Interviewer: The target is a STAS/SEC14 domain-containing protein from Sphingomonadaceae: MFDAQFDPRRCRLHIRYTGFWSAHDAHAIVDRMRAALAGAAGPAARSFTLLDDLRDWPVQSQEVLEITRGFADLVRRAPVSLNAMIVPSALLRLQVGRTLHDLPNCSIFDTYEEADRWLAKVETVAT

The starting binder is an antibody Fv, numbered sequentially along each chain: VH: EVQLVESGGGLVQPGGSLRLSCAASGYTDNLYDIHWVRQAPGKGLEWVGYNFLYDGSTNYNEKFKGRFTISSDKSKNTAYLQMNSLRAEDTAVYYCSRRSLKGPRYYWGQGTLVTVSS VL: DIQMTQSPSSLSASVGDRVTITCRASQAIYYGLAWYQQKPGKAPKLLIYSADFLETGVPSRFSGSGSGTDFTLTISSLQPEDFATYYCQESYKYPLTFGQGTKVEIK

Modelled complex:
């Protein structure tokens, strides 16, 4: 499952990754990712924070991991001010490692609380 | 604490080659880049590129592509910088630097001097 | 490529002075900025990461501020050991780029 929720008060896009994906699922999700990033930026290309939540995303097949390597390119093109990933699984960290290292503004955290606190530093609250 | 040790620097003739090593020791989680940064005498800092130690992937400053090759040996926790067709302007201290992926922070070795001189 | 412009290039100050160094990016880098201290013959030492996070073991007289394109390193009360060259570095996009440095000298 891929679930993207934009919080306009914090200007934060929260993407939750869950379950085992087929290659078909991964291809469809690339389009959903592109749409979610565009939706968060809006017509004015406003900057936003990105929270990638991998707490419930198990180890994926090599084919899925290859398809999802394209996510870094999508994120680089979007006006993402900070990118935080919640990746408590050490094995999953290794598998997504190249994606992470292509994004110098991305940080990895063990917990939601750590990631949330880090992103909050740049976020503004809408009135 | 992770420590980085550069080695392999020295005096080399123009047109020569040299391989630098960056060995990582201490606590390591294999989730870090090894970056190469150089500093010519009395000058600022210039990024050369990185290697992701786990899978060997690289990224280069375009200025050095073709003459410099970054590689690694994961079993030794070591990154390499192969420098070919060296020129006088390549004279610099070469640092390696590790990026932490928890709140991205860069930690540096002590550097190794490369002198390209007739 | 992102260009980082540091100012001033050098400054002289007395022990106890407040010192301010600025860094400007040619495009938005948001919080993707680090500050380093480098003493002669030594490697750069991280002071500040993500624009305003103080590195462990760095004295609290050092602080960072700014976001977007304009950033400041402040030393609230200059100490004798703070003689060094200071560099900003963007960590937003590759290639990573550095400011040209600011040399801080004691008067």
């Amino acid at each position: 499952m891929f679930d993207a929720q934009f919080d306009p008060r914090r200007c934060r896009l929260h993407i939750r990754y869950t379950g085992f994906w087929s290659a078909h699922d991964a291809h469809a999700i690339v389009d959903r990712m592109r749409a979610a990033l565009a939706g968060a930026a809006g017509p004015a290309a406003r900057s936003f924070t990105l929270l990638d939540d991998l707490r419930d995303w198990p180890v994926q097949s090599q084919e899925v991991l290859e398809i999802t390597r394209g996510f870094a390119d999508l994120v680089r093109r979007a006006p993402v001010s900070l990118n935080a990933m919640i990746v408590p699984s050490a094995l999953l960290r290794l598998q997504v490692g190249r994606t992470l290292h292509d994004l110098p503004n991305c940080s990895i955290f063990d917990t939601y609380e750590e990631a949330d606190r880090w992103l909050a530093k740049v976020e503004t609250v809408a009135t | 604490e992770v420590q980085l040790v550069e080695s392999g620097g020295g005096l080399v003739q123009p047109g020569g080659s040299l391989r630098l090593s960056c060995a990582a020791s201490g606590y390591t989680d294999n989730l870090y880049d090894i970056h190469w940064v150089r500093q010519a005498p009395g000058k600022g800092l210039e990024w050369v590129g990185y290697n992701f130690l786990y899978d060997g992937s690289t990224n280069y400053n375009e200025k050095f592509k073709g003459r410099f090759t970054i590689s690694s040996d994961k079993s030794k926790n070591t990154a390499y910088l192969q420098m070919n067709s060296l020129r006088a302007e390549d004279t610099a201290v070469y640092y390696c630097s590790r990026r932490s992926l928890k709140g991205p922070r860069y930690y540096w070795g002590q550097g190794t001097l490369v002198t390209v001189s007739s | 490529d992102i260009q980082m412009t540091q100012s001033p290039s050098s400054l002289s100050a007395s022990v106890g002075d407040r010192v301010t160094i600025t860094c400007r990016a040619s495009q938005a880098i948001y919080y993707g900025l680090a500050w380093y201290q480098q003493k002669p013959g030594k490697a750069p030492k991280l002071l500040i990461y993500s624009a305003d996070f103080l590195e462990t073991g760095v004295p609290s007289r050092f602080s960072g501020s700014g976001s977007g394109t304009d950033f400041t390193l402040t030393i609230s009360s200059l100490q004798p050991e703070d003689f060094a060259t200071y560099y900003c570095q963007e960590s937003y996009k590759y290639p990573l780029t550095f400011g040209q440095g600011t040399k801080v000298e004691i008067k």

Where do they meet?

Designer: The heavy chain covers the target's helical stretch from Arg93 to Asp102 and reaches the strand at Cys106 to Ile108. The light chain meets target loops around Ser47, Val80 and Asn105, and the helix bearing Trp118. Every structure and outcome here is computed, with no experiment to confirm it. Each design is compared with its parent, the best one so far.

Interviewer: Can heavy-chain Lys102Tyr out-bind the starting design?

Designer: No, it is predicted to fall short. This CDR-H3 lysine only grazes target Ile108 and Asp110, while tyrosine rests against Arg93 and Ile108. Some contacts form elsewhere, but light-chain Tyr92 and Tyr94 lose their hydrogen bonds to the target backbone, which may outweigh the gains.

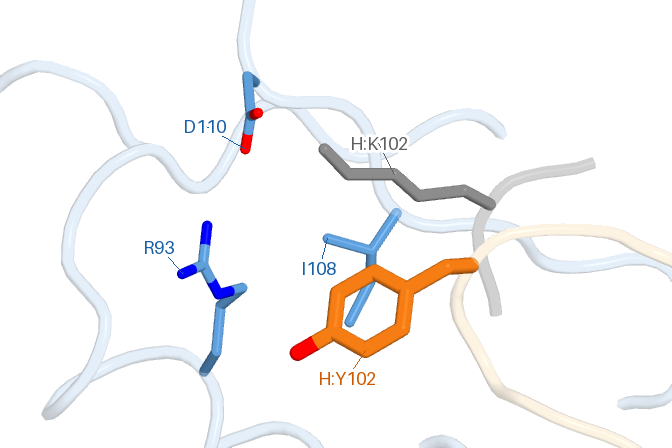
Heavy-chain Lys102Tyr beside target Arg93, Ile108 and Asp110, with the old side chain gray, the new one orange and the target blue. Here and below, any dashes link polar atoms that lie close in one sampled model; only those that persist from model to model count as bonds in the text.

Interviewer: Does light-chain Tyr92Asn sacrifice binding strength?

Designer: Yes, predicted strength drops sharply. In CDR-L3, tyrosine hydrogen-bonds to the backbone of target Val80 and lies against Asn105. Asparagine is probably too short to do both, though the variant has no reliable pose to inspect.

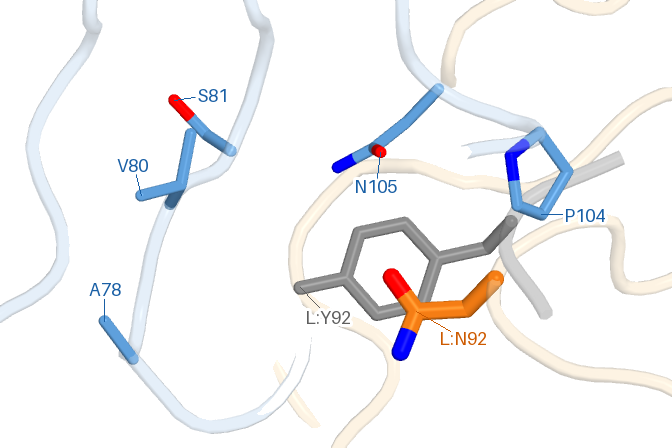
Light-chain Tyr92Asn near target Val80, Ser81 and Asn105.

Interviewer: Heavy-chain Tyr32Leu: good idea or bad idea for binding?

Designer: Good idea, as predicted affinity rises. The CDR-H1 tyrosine just brushes target His101, and leucine makes no lasting contact, so the contacts don't explain the gain. This design becomes the parent.

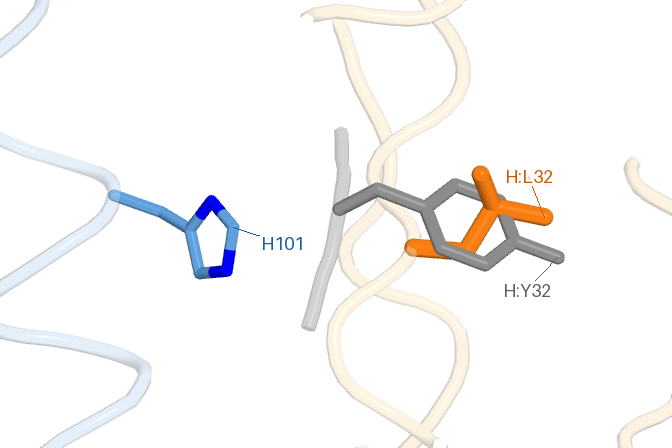
Heavy-chain Tyr32Leu near target His101.

Interviewer: Could heavy-chain Phe52Tyr with light-chain Tyr31Phe/Phe53Tyr cost the binder some grip?

Designer: No, the modelled grip tightens. Heavy-chain Tyr52 in CDR-H2 keeps the ring against target Gly97, Arg98 and His101, and its hydroxyl adds a hydrogen bond to the Leu94 backbone. Nearby, heavy-chain Ser57 gains one to target Arg98. Light-chain Phe31 gives up target Ser81 but stays on hydrophobic Val122, while light-chain Tyr53 touches target Trp118 as well as Lys121. No single mutation can claim the credit, and all three carry forward.

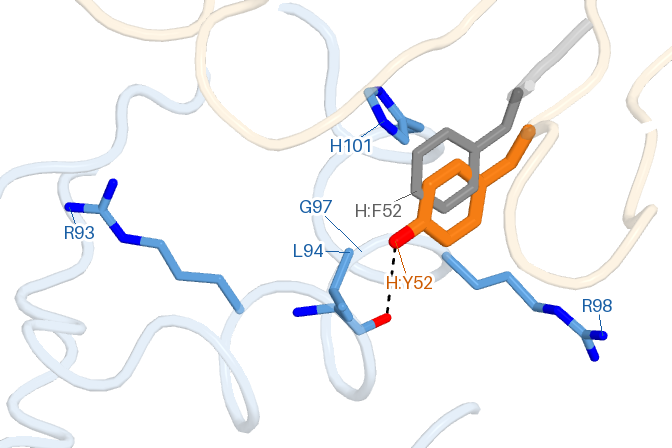
Heavy-chain Phe52Tyr beside target Leu94, Gly97, Arg98 and His101.

Interviewer: With light-chain Tyr30Leu, would the complex be more or less stable?

Designer: Much less stable, by prediction. Either residue in this CDR-L1 position touches target Ser47 and Ser81. However, light-chain Tyr92 loses its bond to target Val80, and light-chain Tyr53 leaves target Trp118. The ring may help seat the light chain.

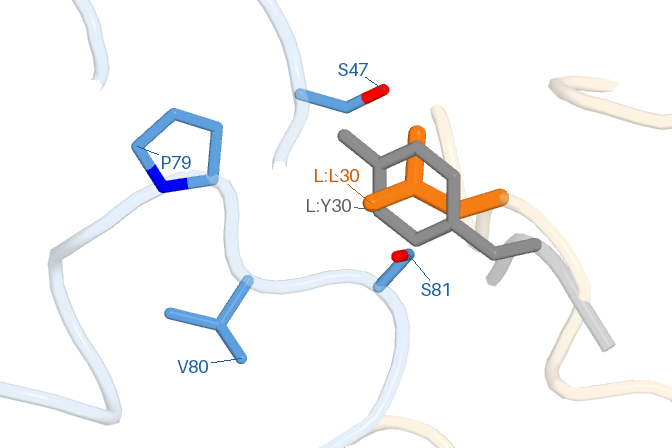
Light-chain Tyr30Leu beside target Ser47 and Ser81.

Interviewer: Can heavy-chain Arg99Asn bind better than the parent?

Designer: No, the prediction puts it far behind. This CDR-H3 arginine hydrogen-bonds to the backbone of target Leu100, Leu103 and Pro104. Its long side chain ends in a group well suited to donating to several carbonyls at once. Asparagine holds no stable contact, presumably lacking the reach, and heavy-chain Leu101 also comes off target Ile108.

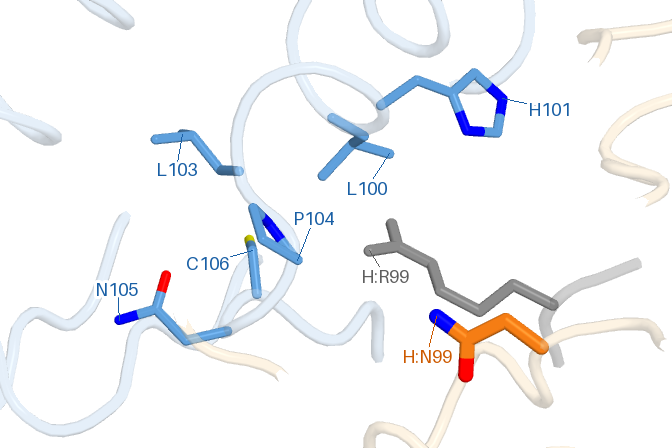
Heavy-chain Arg99Asn near target Leu100, Leu103 and Pro104.

Interviewer: Does heavy-chain Arg99Gly give up binding strength?

Designer: Yes, a great deal of predicted strength. Glycine has no side chain to replace the arginine's hydrogen bonds. Heavy-chain Asn30 picks up target Leu94, apparently too little to compensate.

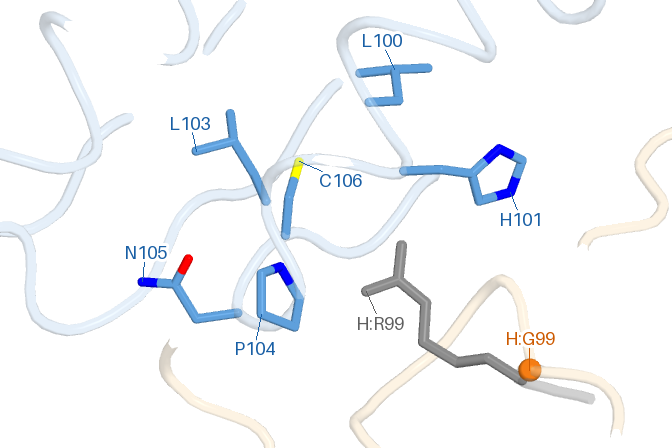
Heavy-chain Arg99Gly near target Leu100, Leu103 and Pro104.

Interviewer: What about heavy-chain Arg99Trp/Lys102Ile with light-chain Tyr30His, good idea or bad?

Designer: Bad idea; modelled binding drops steeply, and the pose is uncertain. The mutations remove the arginine, the tyrosine on target Ser47 and Ser81, and a lysine that in this parent touches target Phe109 and forms a salt bridge with Glu114. Their effects can't be separated.

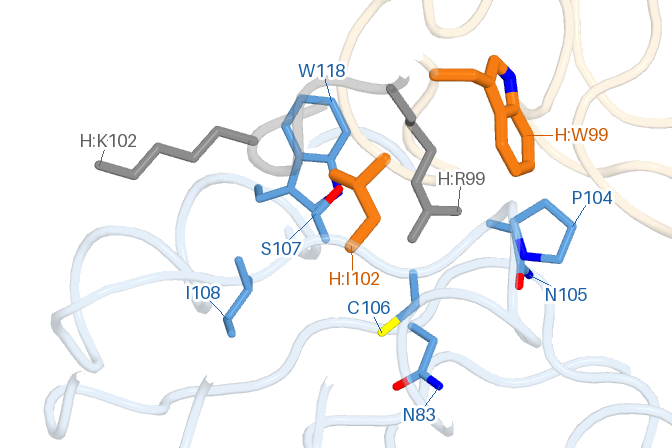
Heavy-chain Arg99Trp/Lys102Ile, laid onto the parent's pose, near target Pro104, Cys106, Ile108 and Trp118.

Interviewer: Could heavy-chain Arg99Tyr loosen the binder's hold?

Designer: Yes, the predicted hold is far looser, with no trustworthy pose. A large ring does not rescue the position, which suggests that the target backbone needs arginine's arrangement of hydrogen-bond donors as well as its length.

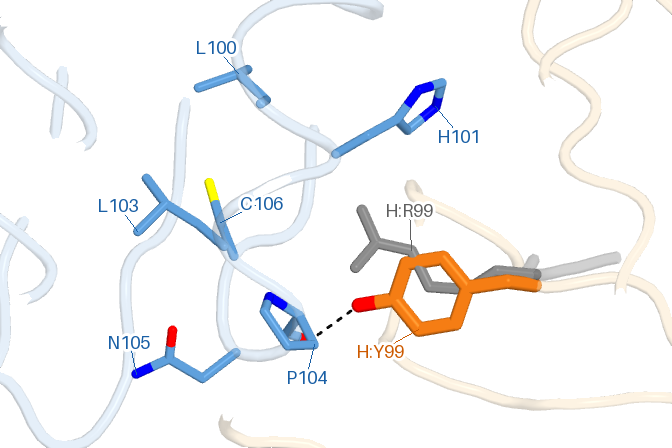
Heavy-chain Arg99Tyr near target Leu100, Leu103 and Pro104.

Interviewer: Would heavy-chain Tyr52Gln/Ser57Leu with light-chain Tyr94Phe make the complex more or less stable?

Designer: Far less stable in the model. Heavy-chain Gln52 retains only target His101, and heavy-chain Leu57 touches target Arg98 without serine's hydrogen bond. Light-chain Phe94 in CDR-L3 still fits against target His101, Asp102 and Pro104, but lacks the hydroxyl that bonded to the His101 backbone. Each position loses a hydrogen bond, so any could contribute.

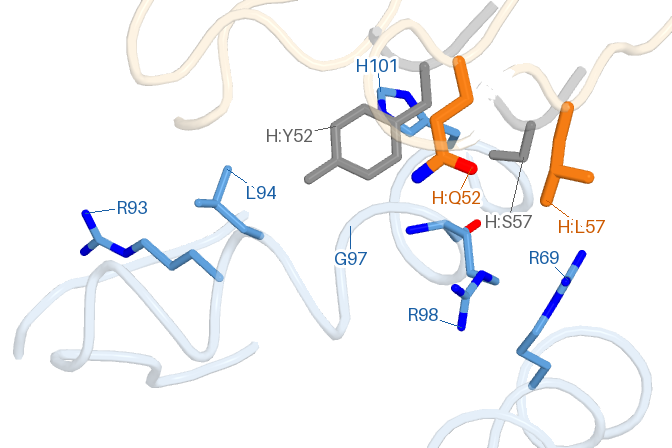
Heavy-chain Tyr52Gln/Ser57Leu beside target Leu94, Gly97, Arg98 and His101.

Interviewer: Can light-chain Leu96Met outdo the parent?

Designer: No, it is expected to bind more weakly. The CDR-L3 leucine sits against target Pro104, and methionine doesn't hold that contact. An unbranched, flexible side chain may fit the proline less snugly.

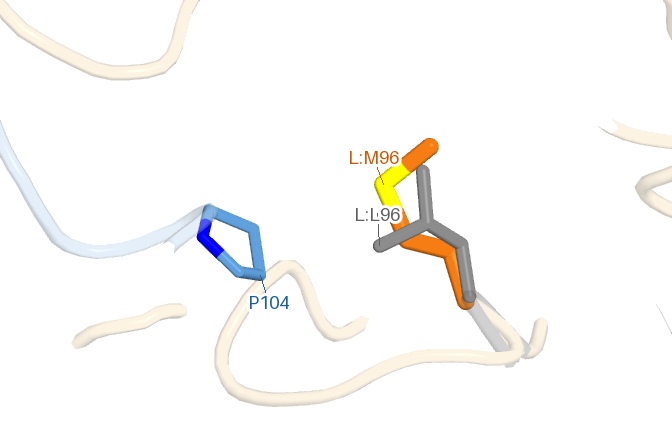
Light-chain Leu96Met near target Pro104.

Interviewer: Is binding strength sacrificed with heavy-chain Tyr52Ala/Ser57Gln/Gly103Ile?

Designer: Yes, the computed loss is large. Of the tyrosine's partners, heavy-chain Ala52 keeps only target His101. Heavy-chain Gln57 hydrogen-bonds to target Asp102 instead of Arg98, while heavy-chain Tyr50 loses its own bond to target Asp102. In CDR-H3, Ile103 reaches target Trp118 but forfeits glycine's backbone bond to target Ser107. The new contacts seem a poor exchange, though no one mutation can be blamed.

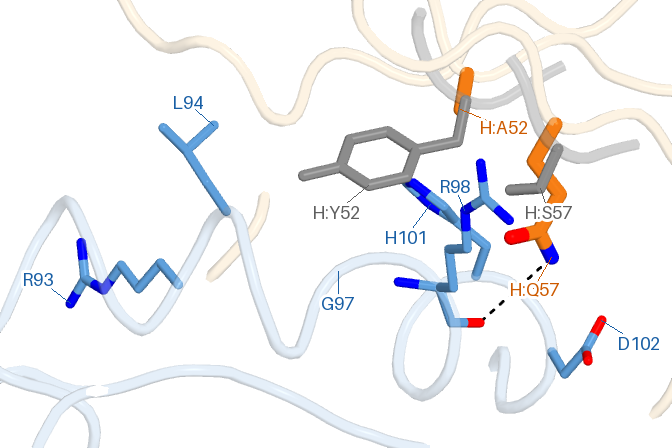
Heavy-chain Tyr52Ala/Ser57Gln beside target Leu94, Arg98, His101 and Asp102.

Interviewer: And heavy-chain Tyr52Arg/Gly103Tyr with light-chain Tyr94Arg, good or bad for binding?

Designer: Bad; predicted binding falls a long way, and the model can't place the binder confidently. Both tyrosines flanking target His101 are gone, and a ring replaces the glycine by target Ser107. Crowding or repulsion from target Arg98 is plausible, but remains a guess.

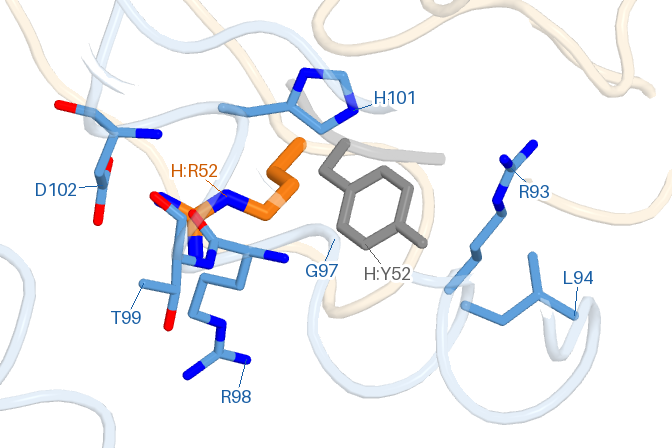
Heavy-chain Tyr52Arg, laid onto the parent's pose, near target Leu94, Arg98 and His101.

Interviewer: Could light-chain Tyr53Leu cost some grip on the target?

Designer: No, the predicted grip stays about as before. In CDR-L2, leucine keeps the contact with target Trp118 and drops Lys121, so a ring seems optional here. The parent keeps its tyrosine.

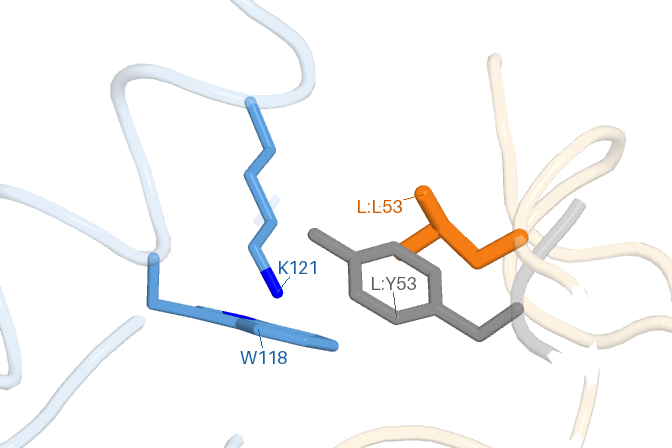
Light-chain Tyr53Leu beside target Trp118 and Lys121.

Interviewer: If light-chain Leu96Ile went in, would the complex be more or less stable?

Designer: About equally stable, by prediction. Unlike methionine, isoleucine stays on target Pro104, consistent with a preference for a branched hydrophobic side chain. Heavy-chain Ser57 loses its bond to target Arg98 at little apparent cost. The parent is unchanged.

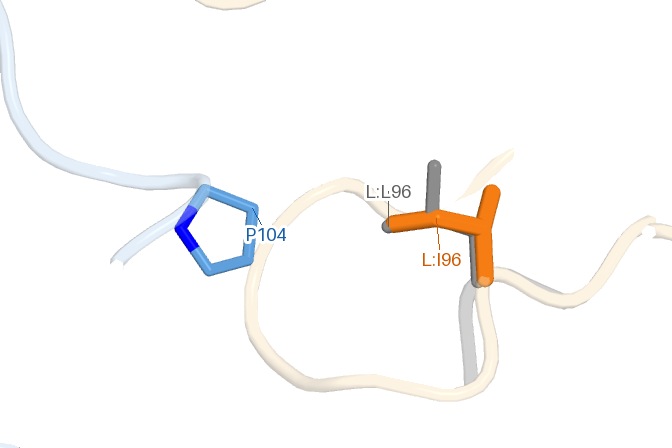
Light-chain Leu96Ile beside target Pro104.

Interviewer: Can heavy-chain Asp33Ala out-bind the parent?

Designer: Yes, it is predicted to. The CDR-H1 aspartate hydrogen-bonds to target His101, whereas alanine simply rests against it, and heavy-chain Asn30 gains contact with target Leu94. Stripping water from a charged group is costly, perhaps more than that bond repays. This becomes the new parent.

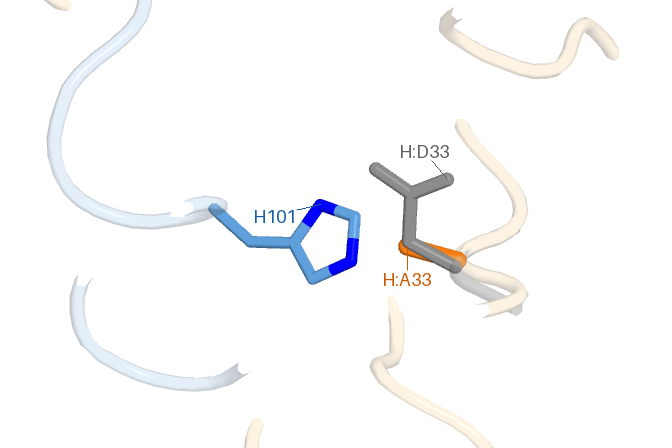
Heavy-chain Asp33Ala beside target His101.

Interviewer: Does heavy-chain Tyr52Phe with light-chain Tyr30Ser/Tyr94Ser sacrifice strength?

Designer: Yes, predicted strength falls heavily, and no dependable pose emerges. The heavy chain loses the hydroxyl that bonds to target Leu94, and the light chain loses its rings against target Ser47 and His101. Heavy-chain Phe52 gave a plausible complex at the start, so the serines are suspects, though neither is isolated.

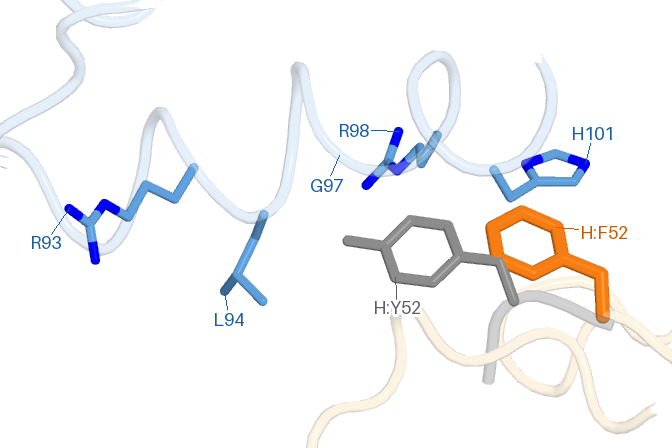
Heavy-chain Tyr52Phe near target Leu94, Gly97, Arg98 and His101.

Interviewer: Which design comes out best overall?

Designer: The one with heavy-chain Tyr32Leu/Asp33Ala/Phe52Tyr and light-chain Tyr31Phe/Phe53Tyr. It is predicted to bind far better than the start, with a confidently modelled interface: VH: EVQLVESGGGLVQPGGSLRLSCAASGYTDNLLAIHWVRQAPGKGLEWVGYNYLYDGSTNYNEKFKGRFTISSDKSKNTAYLQMNSLRAEDTAVYYCSRRSLKGPRYYWGQGTLVTVSS VL: DIQMTQSPSSLSASVGDRVTITCRASQAIYFGLAWYQQKPGKAPKLLIYSADYLETGVPSRFSGSGSGTDFTLTISSLQPEDFATYYCQESYKYPLTFGQGTKVEIK

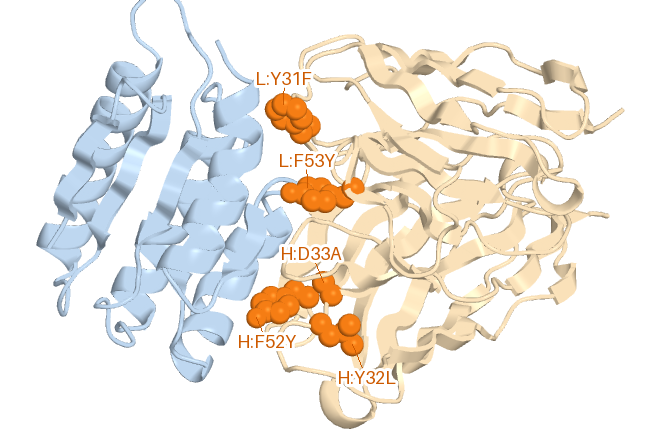
The whole final complex, with the target pale blue, the binder pale orange and side chains that differ from the start as orange spheres.

Interviewer: What does this target want from a binder?

Designer: The predictions favor side chains that reach its exposed backbone. The clearest are heavy-chain Arg99, at the target loop around Leu103 and Pro104, and light-chain Tyr92, at target Val80. Light-chain Tyr30 should stay too, since leucine touches the same target serines yet fares much worse.

Around target His101, they favor tyrosines at heavy-chain 52 and light-chain 94, whose rings make contact while their hydroxyls bond to backbone, though that evidence comes from combined mutations. They also prefer alanine to aspartate at heavy-chain 33, and leucine to tyrosine at heavy-chain 32. Target Pro104 suits leucine or isoleucine at light-chain 96, and target Trp118 accepts tyrosine or leucine at light-chain 53.

They argue against replacing the arginine, shrinking the tyrosines that bond to backbone, or putting tyrosine at heavy-chain 102. Bulk at heavy-chain 103 appears only in poorly faring combinations, so glycine is the safer choice there.